The target is the PB1 domain of human dual specificity mitogen-activated protein kinase kinase 5. Its site comprises an exposed strand, a neighbouring helix and adjoining loops.

Target sequence: VIRIKIPNSGAVDWTVHSGPQLLFRDVLDVIGQVLPEATTTAFEYEDEDGDRITVRSDEEMKAMLSYYYSTVMEQQVNGQLIEPLQIFPRAC

Starting binder, a 120-residue nanobody: EVQLVESGGGLVQPGRSLTLSCAASGFTVSEYAMGWYRQAPGKQRELVAAIRRADTLSIDSVRGRFTISRDNAKNSIYLQMNSLRPEDTALYYCARSKDDTWRIYLHAYWGQGTQVTVSS

The two are predicted to dock like this:
């Protein structure tokens, strides 16, 4: 699950079944669906230290997903709830 | 001719359930992104849930309570609404994207809407 955090409007949860085929443009299209007045060309996620990392390409998106998958595996091993991947649209 | 016909709305008490239906004609529902939007009095129309291929979207205020689904044999989409709250009161619209993308709102085909009222 990808959670898109909307400033002042809560969040939108995306349940993804096509993970390996997920494209950067698909994420931008979803963001544009929930923020139709904004032009969005990038988004961010937070690493384990709370630092914001910008995603601007399919390559950077694959890095984000690889990071998230590692986090999910740790949560499963520790018997913890699986947390959604949070992303933050970046205003143009 | 593309048509979307919503049904299933009504007046219900808090905590009850409703199932909204959107019967589509003139196109095949599995070929497009489709969604449920709602508009409360004095507010802007907002996304509630959407479906494209095997993926779904939903807003956090309905997480765990509302489920979108698609029945290709009936060429329809549905919104199962459980644990209804007064703040869910709105006119609910079915919508279809222009093409096979998540971009619904800009060029959507809209239905007439079905009223859902949650009140004791």
């Amino acid at each position: 699950v990808i959670r898109i955090k909307i400033p002042n409007s809560g969040a939108v949860d995306w349940t993804v079944h096509s993970g390996p085929q997920l494209l950067f443009r698909d994420v931008l299209d979803v963001i544009g669906q929930v923020l139709p007045e904004a032009t969005t060309t990038a988004f961010e996620y937070e690493d384990e230290d709370g630092d914001r990392i910008t995603v601007r390409s399919d390559e950077e998106m694959k890095a984000m997903l690889s990071y998230y998958y590692s986090t999910v595996m740790e949560q499963q091993v520790n018997g913890q709830l699986i947390e959604p991947l949070q992303i933050f649209p970046r205003a143009c | 001719e593309v048509q979307l016909v919503e049904s299933g709305g009504g007046l219900v008490q808090p905590g009850r359930s409703l199932t909204l239906s959107c019967a589509a004609s003139g196109f095949t529902v599995s070929e497009y992104a489709m969604g449920w939007y709602r508009q409360a009095p004095g507010k802007q129309r907002e996304l509630v849930a959407a479906i494209r291929r095997a993926d779904t979207l939903s807003i956090d205020s309905v997480r765990g309570r509302f489920t979108i689904s698609r029945d290709n044999a009936k060429n329809s989409i549905y919104l199962q609404m459980n644990s209804l709250r007064p703040e869910d009161t709105a006119l609910y619209y079915c919508a279809r994207s222009k093409d096979d993308t998540w971009r619904i709102y800009l060029h959507a085909y809209w239905g007439q809407g079905t009223q859902v009222t949650v009140s004791s």

Numbering is sequential along each chain, not by antibody convention. All structures and binding effects are model predictions, so experiments may show otherwise.

Initially, the binder's CDR2 and adjacent framework run along the target strand from Ala11 to Thr15, while CDR3 meets the target helix around Asp29 and Gln33.

The first mutant carries D55N in CDR2. Binder Asp55 lies against target Trp14 and Val16 and hydrogen-bonds to Trp14 and the His17 backbone. The substitution is predicted to weaken affinity. Asn55 gains a hydrogen bond to target Ser18 but loses contact with Trp14, suggesting that the carboxylate is the better partner for the tryptophan.

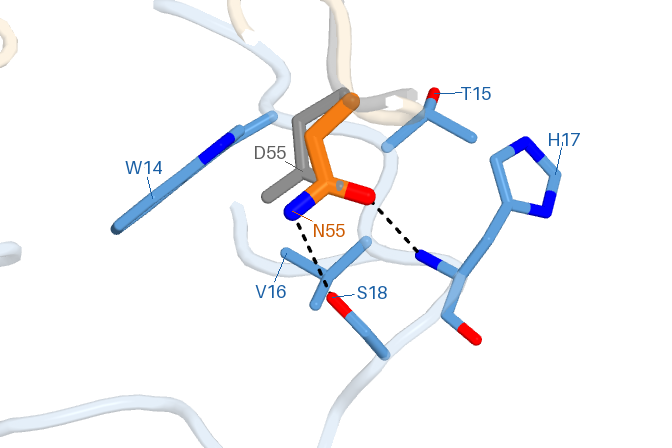
D55N near target Trp14, Val16, His17 and Ser18, with the old side chain gray, the new one orange and target residues blue. The close-ups each come from a single predicted structure, whose polar contacts are dashed; the text counts only contacts that most of the models share.

The next mutant combines D55T, S58N, R103N and Y105Q. Besides Asp55, it replaces binder Ser58, which pairs backbones with target Asp13; Arg103, which forms a salt bridge with target Asp29; and Tyr105, which rests on target Pro36. Modelled binding is far looser than the incumbent's. No reliable placement emerges, so no single substitution can be blamed.

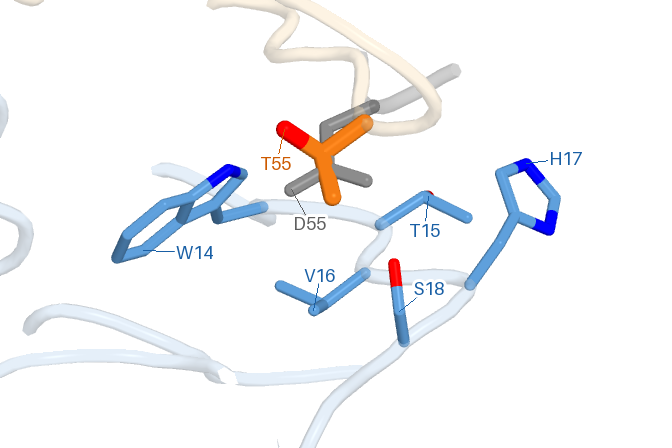
D55T beside target residues Trp14 to Ser18.

A54E and K98P alter a CDR2 alanine touching target His17 and a CDR3 lysine with no stable target contact. The computed outcome is no real change in binding, and the starting design stays. Glu54 still lies against His17, while Pro98 finds no partner, consistent with a largely undisturbed interface.

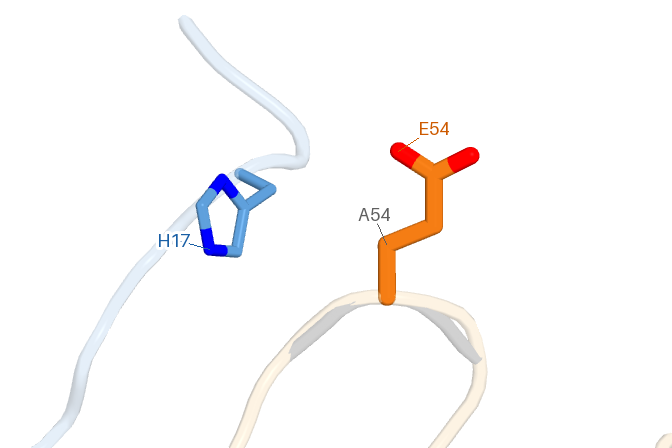
A54E beside target His17.

I104L changes a CDR3 residue that leans on target Gln33 and hydrogen-bonds to it through its own backbone. Per the model, recognition probably stays about the same, and the substitution is not kept. Leu104 only grazes Gln33, but the backbone of binder Trp102 now bonds to that residue, which may compensate.

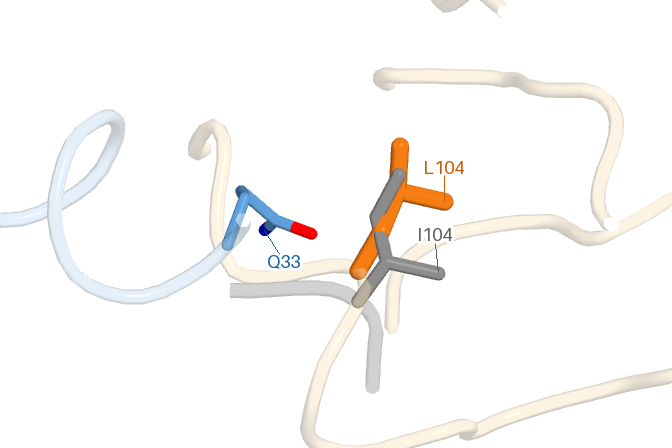
I104L beside target Gln33.

V29A in CDR1 comes with A54E in CDR2 and L106K and A108G in CDR3. Of the old residues, only Ala54 consistently touches the target, at His17. Following these substitutions, predicted binding is enhanced, and this mutant becomes the incumbent. Glu54 adds a backbone hydrogen bond to His17, Lys106 reaches target Pro36, and the backbones of binder Trp102 and Tyr105 bond to target Gln33. CDR3 may sit better against the helix, though no substitution can be credited individually.

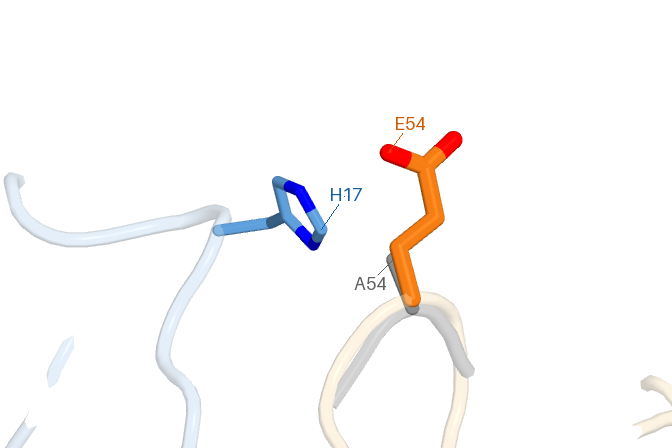
A54E with target His17.

T56H and I59Y replace binder Thr56, which pairs backbones with target Thr15, and Ile59, which skims target Ala11 and Val12. As a result, affinity is expected to fall. His56 preserves the pairing, and Tyr59 contacts target Ile6 and Val12 and hydrogen-bonds to Ser9, but binder Asp60 loses a hydrogen bond to the target Ala11 backbone. The bulkier residues may strain the fit despite their added contacts.

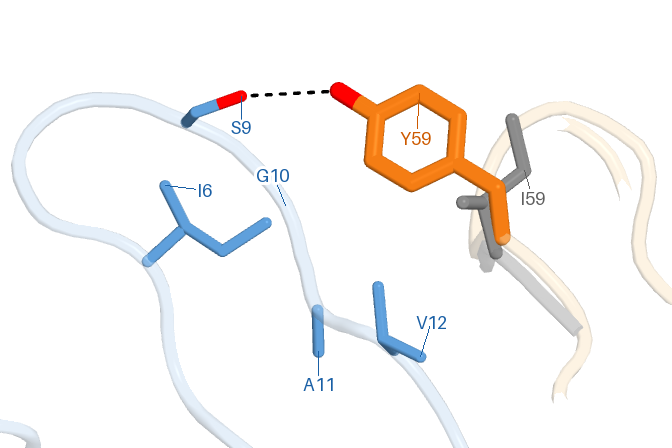
I59Y near target Ile6, Ser9, Ala11 and Val12.

E54A and K106L restore starting residues where binder Glu54 contacts target His17 and Lys106 contacts target Pro36. The pair leaves predicted affinity about as it is, and the incumbent stands. Ala54 still touches His17 without the backbone bond, and Leu106 disengages. The earlier gain may therefore owe more to V29A, A108G or both, although neither makes a direct contact that would explain it.

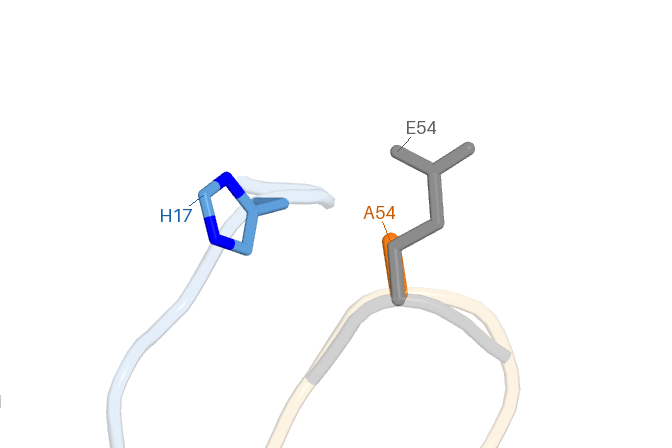
E54A beside target His17.

S58I and R103A change the serine paired with target Asp13 and the arginine bridging to target Asp29. In the model, this mutant is probably indistinguishable from the incumbent, and it is not adopted. Ile58 keeps the backbone pairing, whereas Ala103 gives up the salt bridge and only brushes target Gln33. Either both substitutions matter little or their effects cancel.

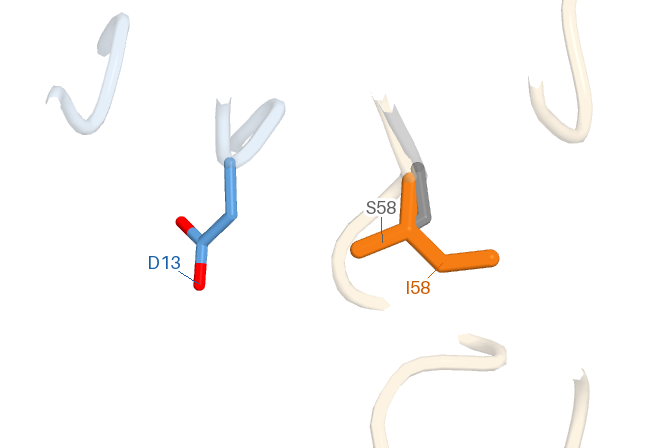
S58I beside target Asp13.

S58I is next made alone, at the same CDR2 position opposite target Asp13. The outcome is a predicted gain in binding, and the substitution is carried forward. The backbone bond persists, and binder Arg63 now presses against Asp13, its salt-bridge partner. Isoleucine favors extended backbones and may steady the strand pairing. By inference, R103A offsets this benefit in the preceding mutant.

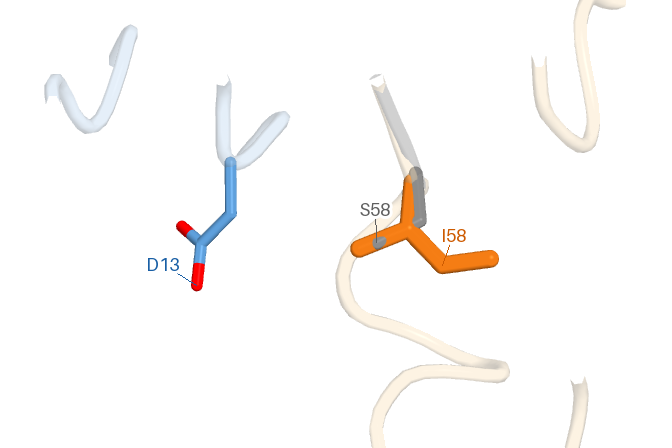
S58I with target Asp13.

E54Q and T56M alter CDR2 residues that respectively touch target His17 and pair backbones with target Thr15. Per the model, they probably enhance recognition slightly, and both enter the incumbent. Gln54 and Met56 make the same contacts as their predecessors, leaving the small gain unexplained.

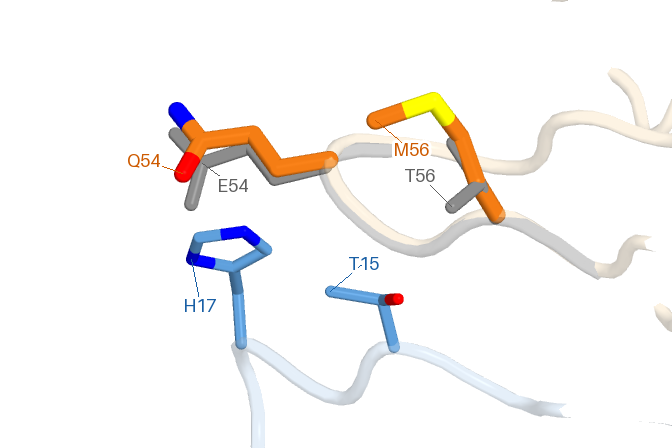
T56M and E54Q beside target Thr15 and His17.

Another mutant combines A29V, Q54A, I58S and K106E. Binder Ala29 has no lasting target contact, while Gln54 touches target His17, Ile58 pairs with target Asp13, and Lys106 now hydrogen-bonds to the target Pro36 backbone. Following these substitutions, computed binding is reduced. Glu106 scarcely reaches Pro36, and binder Arg63 no longer packs against Asp13, although Ala54 and Ser58 keep their partners. Undoing S58I plausibly contributes, but its share is not isolated here.

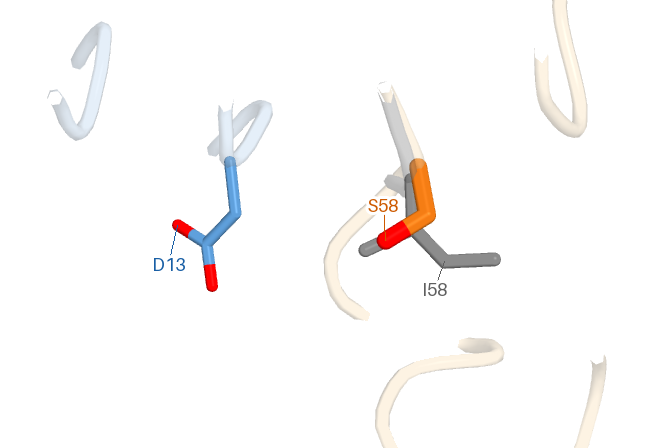
I58S beside target Asp13.

L57F, I58K, R103Y and I104S span both contacting loops. Binder Leu57 nestles against target Trp14 and Val30, and Ile58, Arg103 and Ile104 engage target Asp13, Asp29 and Gln33, respectively. As a result of these substitutions, much of the predicted affinity is lost. The binder cannot be placed with confidence; crowding at position 57 and removal of the salt bridge are possible causes.

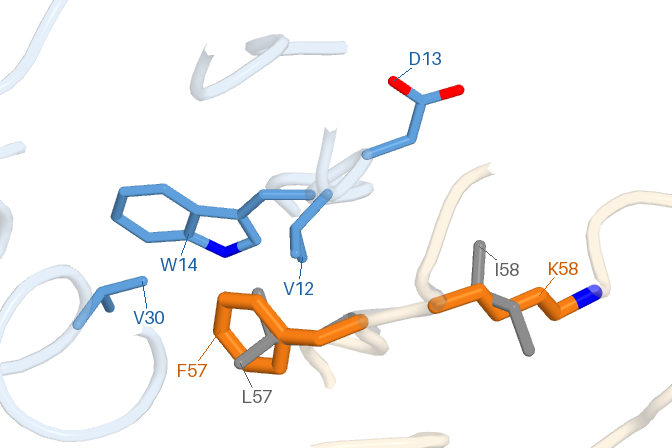
L57F and I58K near target Val12, Asp13, Trp14 and Val30.

M56F and I59M replace the methionine paired with target Thr15 and the isoleucine lightly touching target Ala11 and Val12. The pair weakens modelled affinity. Phe56 retains the backbone bond and adds packing against Thr15, while Met59 settles on Val12. These contacts do not explain the decline, though both mutants that replace Ile59 fare worse, hinting that it supports the loop's shape.

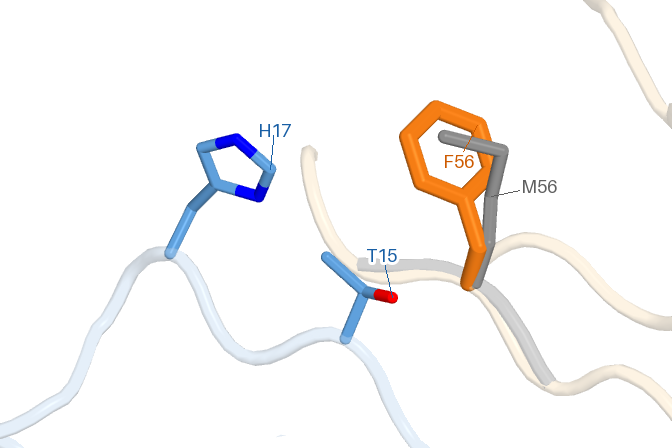
M56F near target Thr15 and His17.

M56T, at the position paired with target Thr15, accompanies R103G, Y105D and K106G. Binder Arg103 bridges to target Asp29, Tyr105 contacts target Gln33 and Pro36, and Lys106 bonds to the Pro36 backbone. Binding is expected to be far looser than the incumbent's. Thr56 keeps its pairing and Asp105 still touches Pro36, but the salt bridge, the position 106 contact and the bonds from binder residues 102 and 105 to Gln33 disappear. Two added glycines may leave CDR3 too flexible.

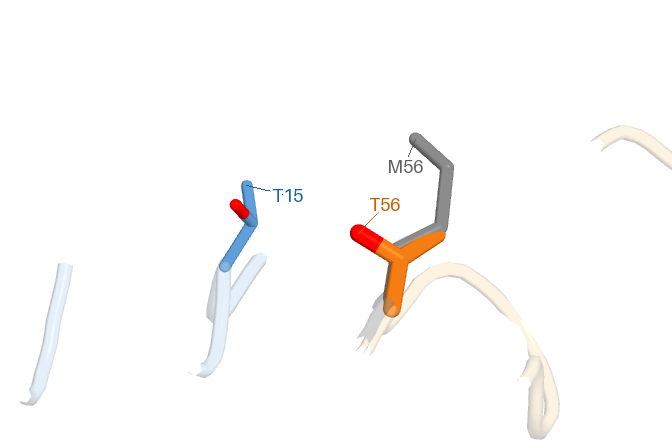
M56T beside target Thr15.

R103G alone replaces the arginine that lies against target Asp29 and near the like-charged target Arg25. The predicted outcome is a loss of binding. Gly103 makes only a glancing contact with target Gln33, and binder Lys106 loses its bond to target Pro36. As with R103A, the likely cost is the Asp29 salt bridge, which appears to outweigh any repulsion from Arg25.

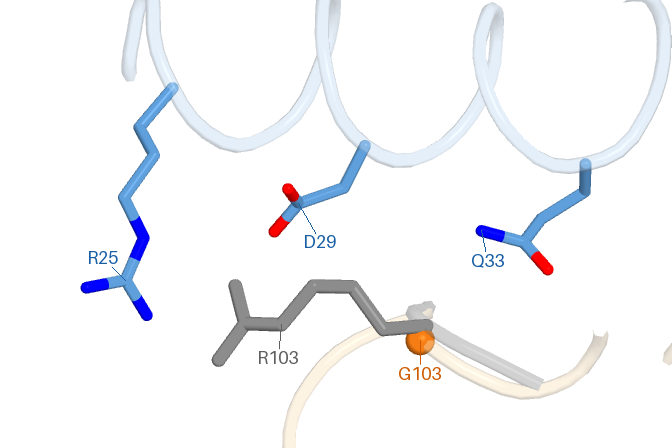
R103G near target Arg25, Asp29 and Gln33.

The best design overall carries V29A, A54Q, T56M, S58I, L106K and A108G. It is predicted to bind far better than the starting nanobody, with a confidently modelled interface.

Final sequence: EVQLVESGGGLVQPGRSLTLSCAASGFTASEYAMGWYRQAPGKQRELVAAIRRQDMLIIDSVRGRFTISRDNAKNSIYLQMNSLRPEDTALYYCARSKDDTWRIYKHGYWGQGTQVTVSS

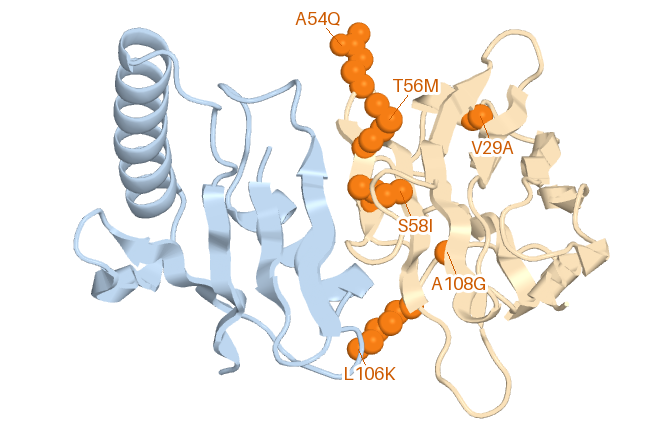
The final complex, with the target pale blue, the binder pale orange and side chains that differ from the start as orange spheres.

The predictions favor a binder whose backbone at positions 56, 58 and 60 pairs with target Thr15, Asp13 and Ala11, with isoleucine preferred to serine at 58. They favor aspartate at binder position 55 for target Trp14 and arginine at 103 for target Asp29. The best design also retains hydrophobic Leu57 and Trp102 against target Trp14 and Val30, Arg63 opposite target Asp13, and hydrogen bonds from Tyr37 and the CDR3 backbone to target Gln33, though their individual contributions are not established. Binder position 54 tolerates alanine, glutamate or glutamine, and small residues at 29 and 108 may help indirectly.

The predictions disfavor asparagine at binder position 55, removal of the Arg103 side chain, and replacement of several anchoring residues at once. Neither pair of substitutions at 56 and 59 helps despite adding contacts, so extra contact alone is a poor guide on this target.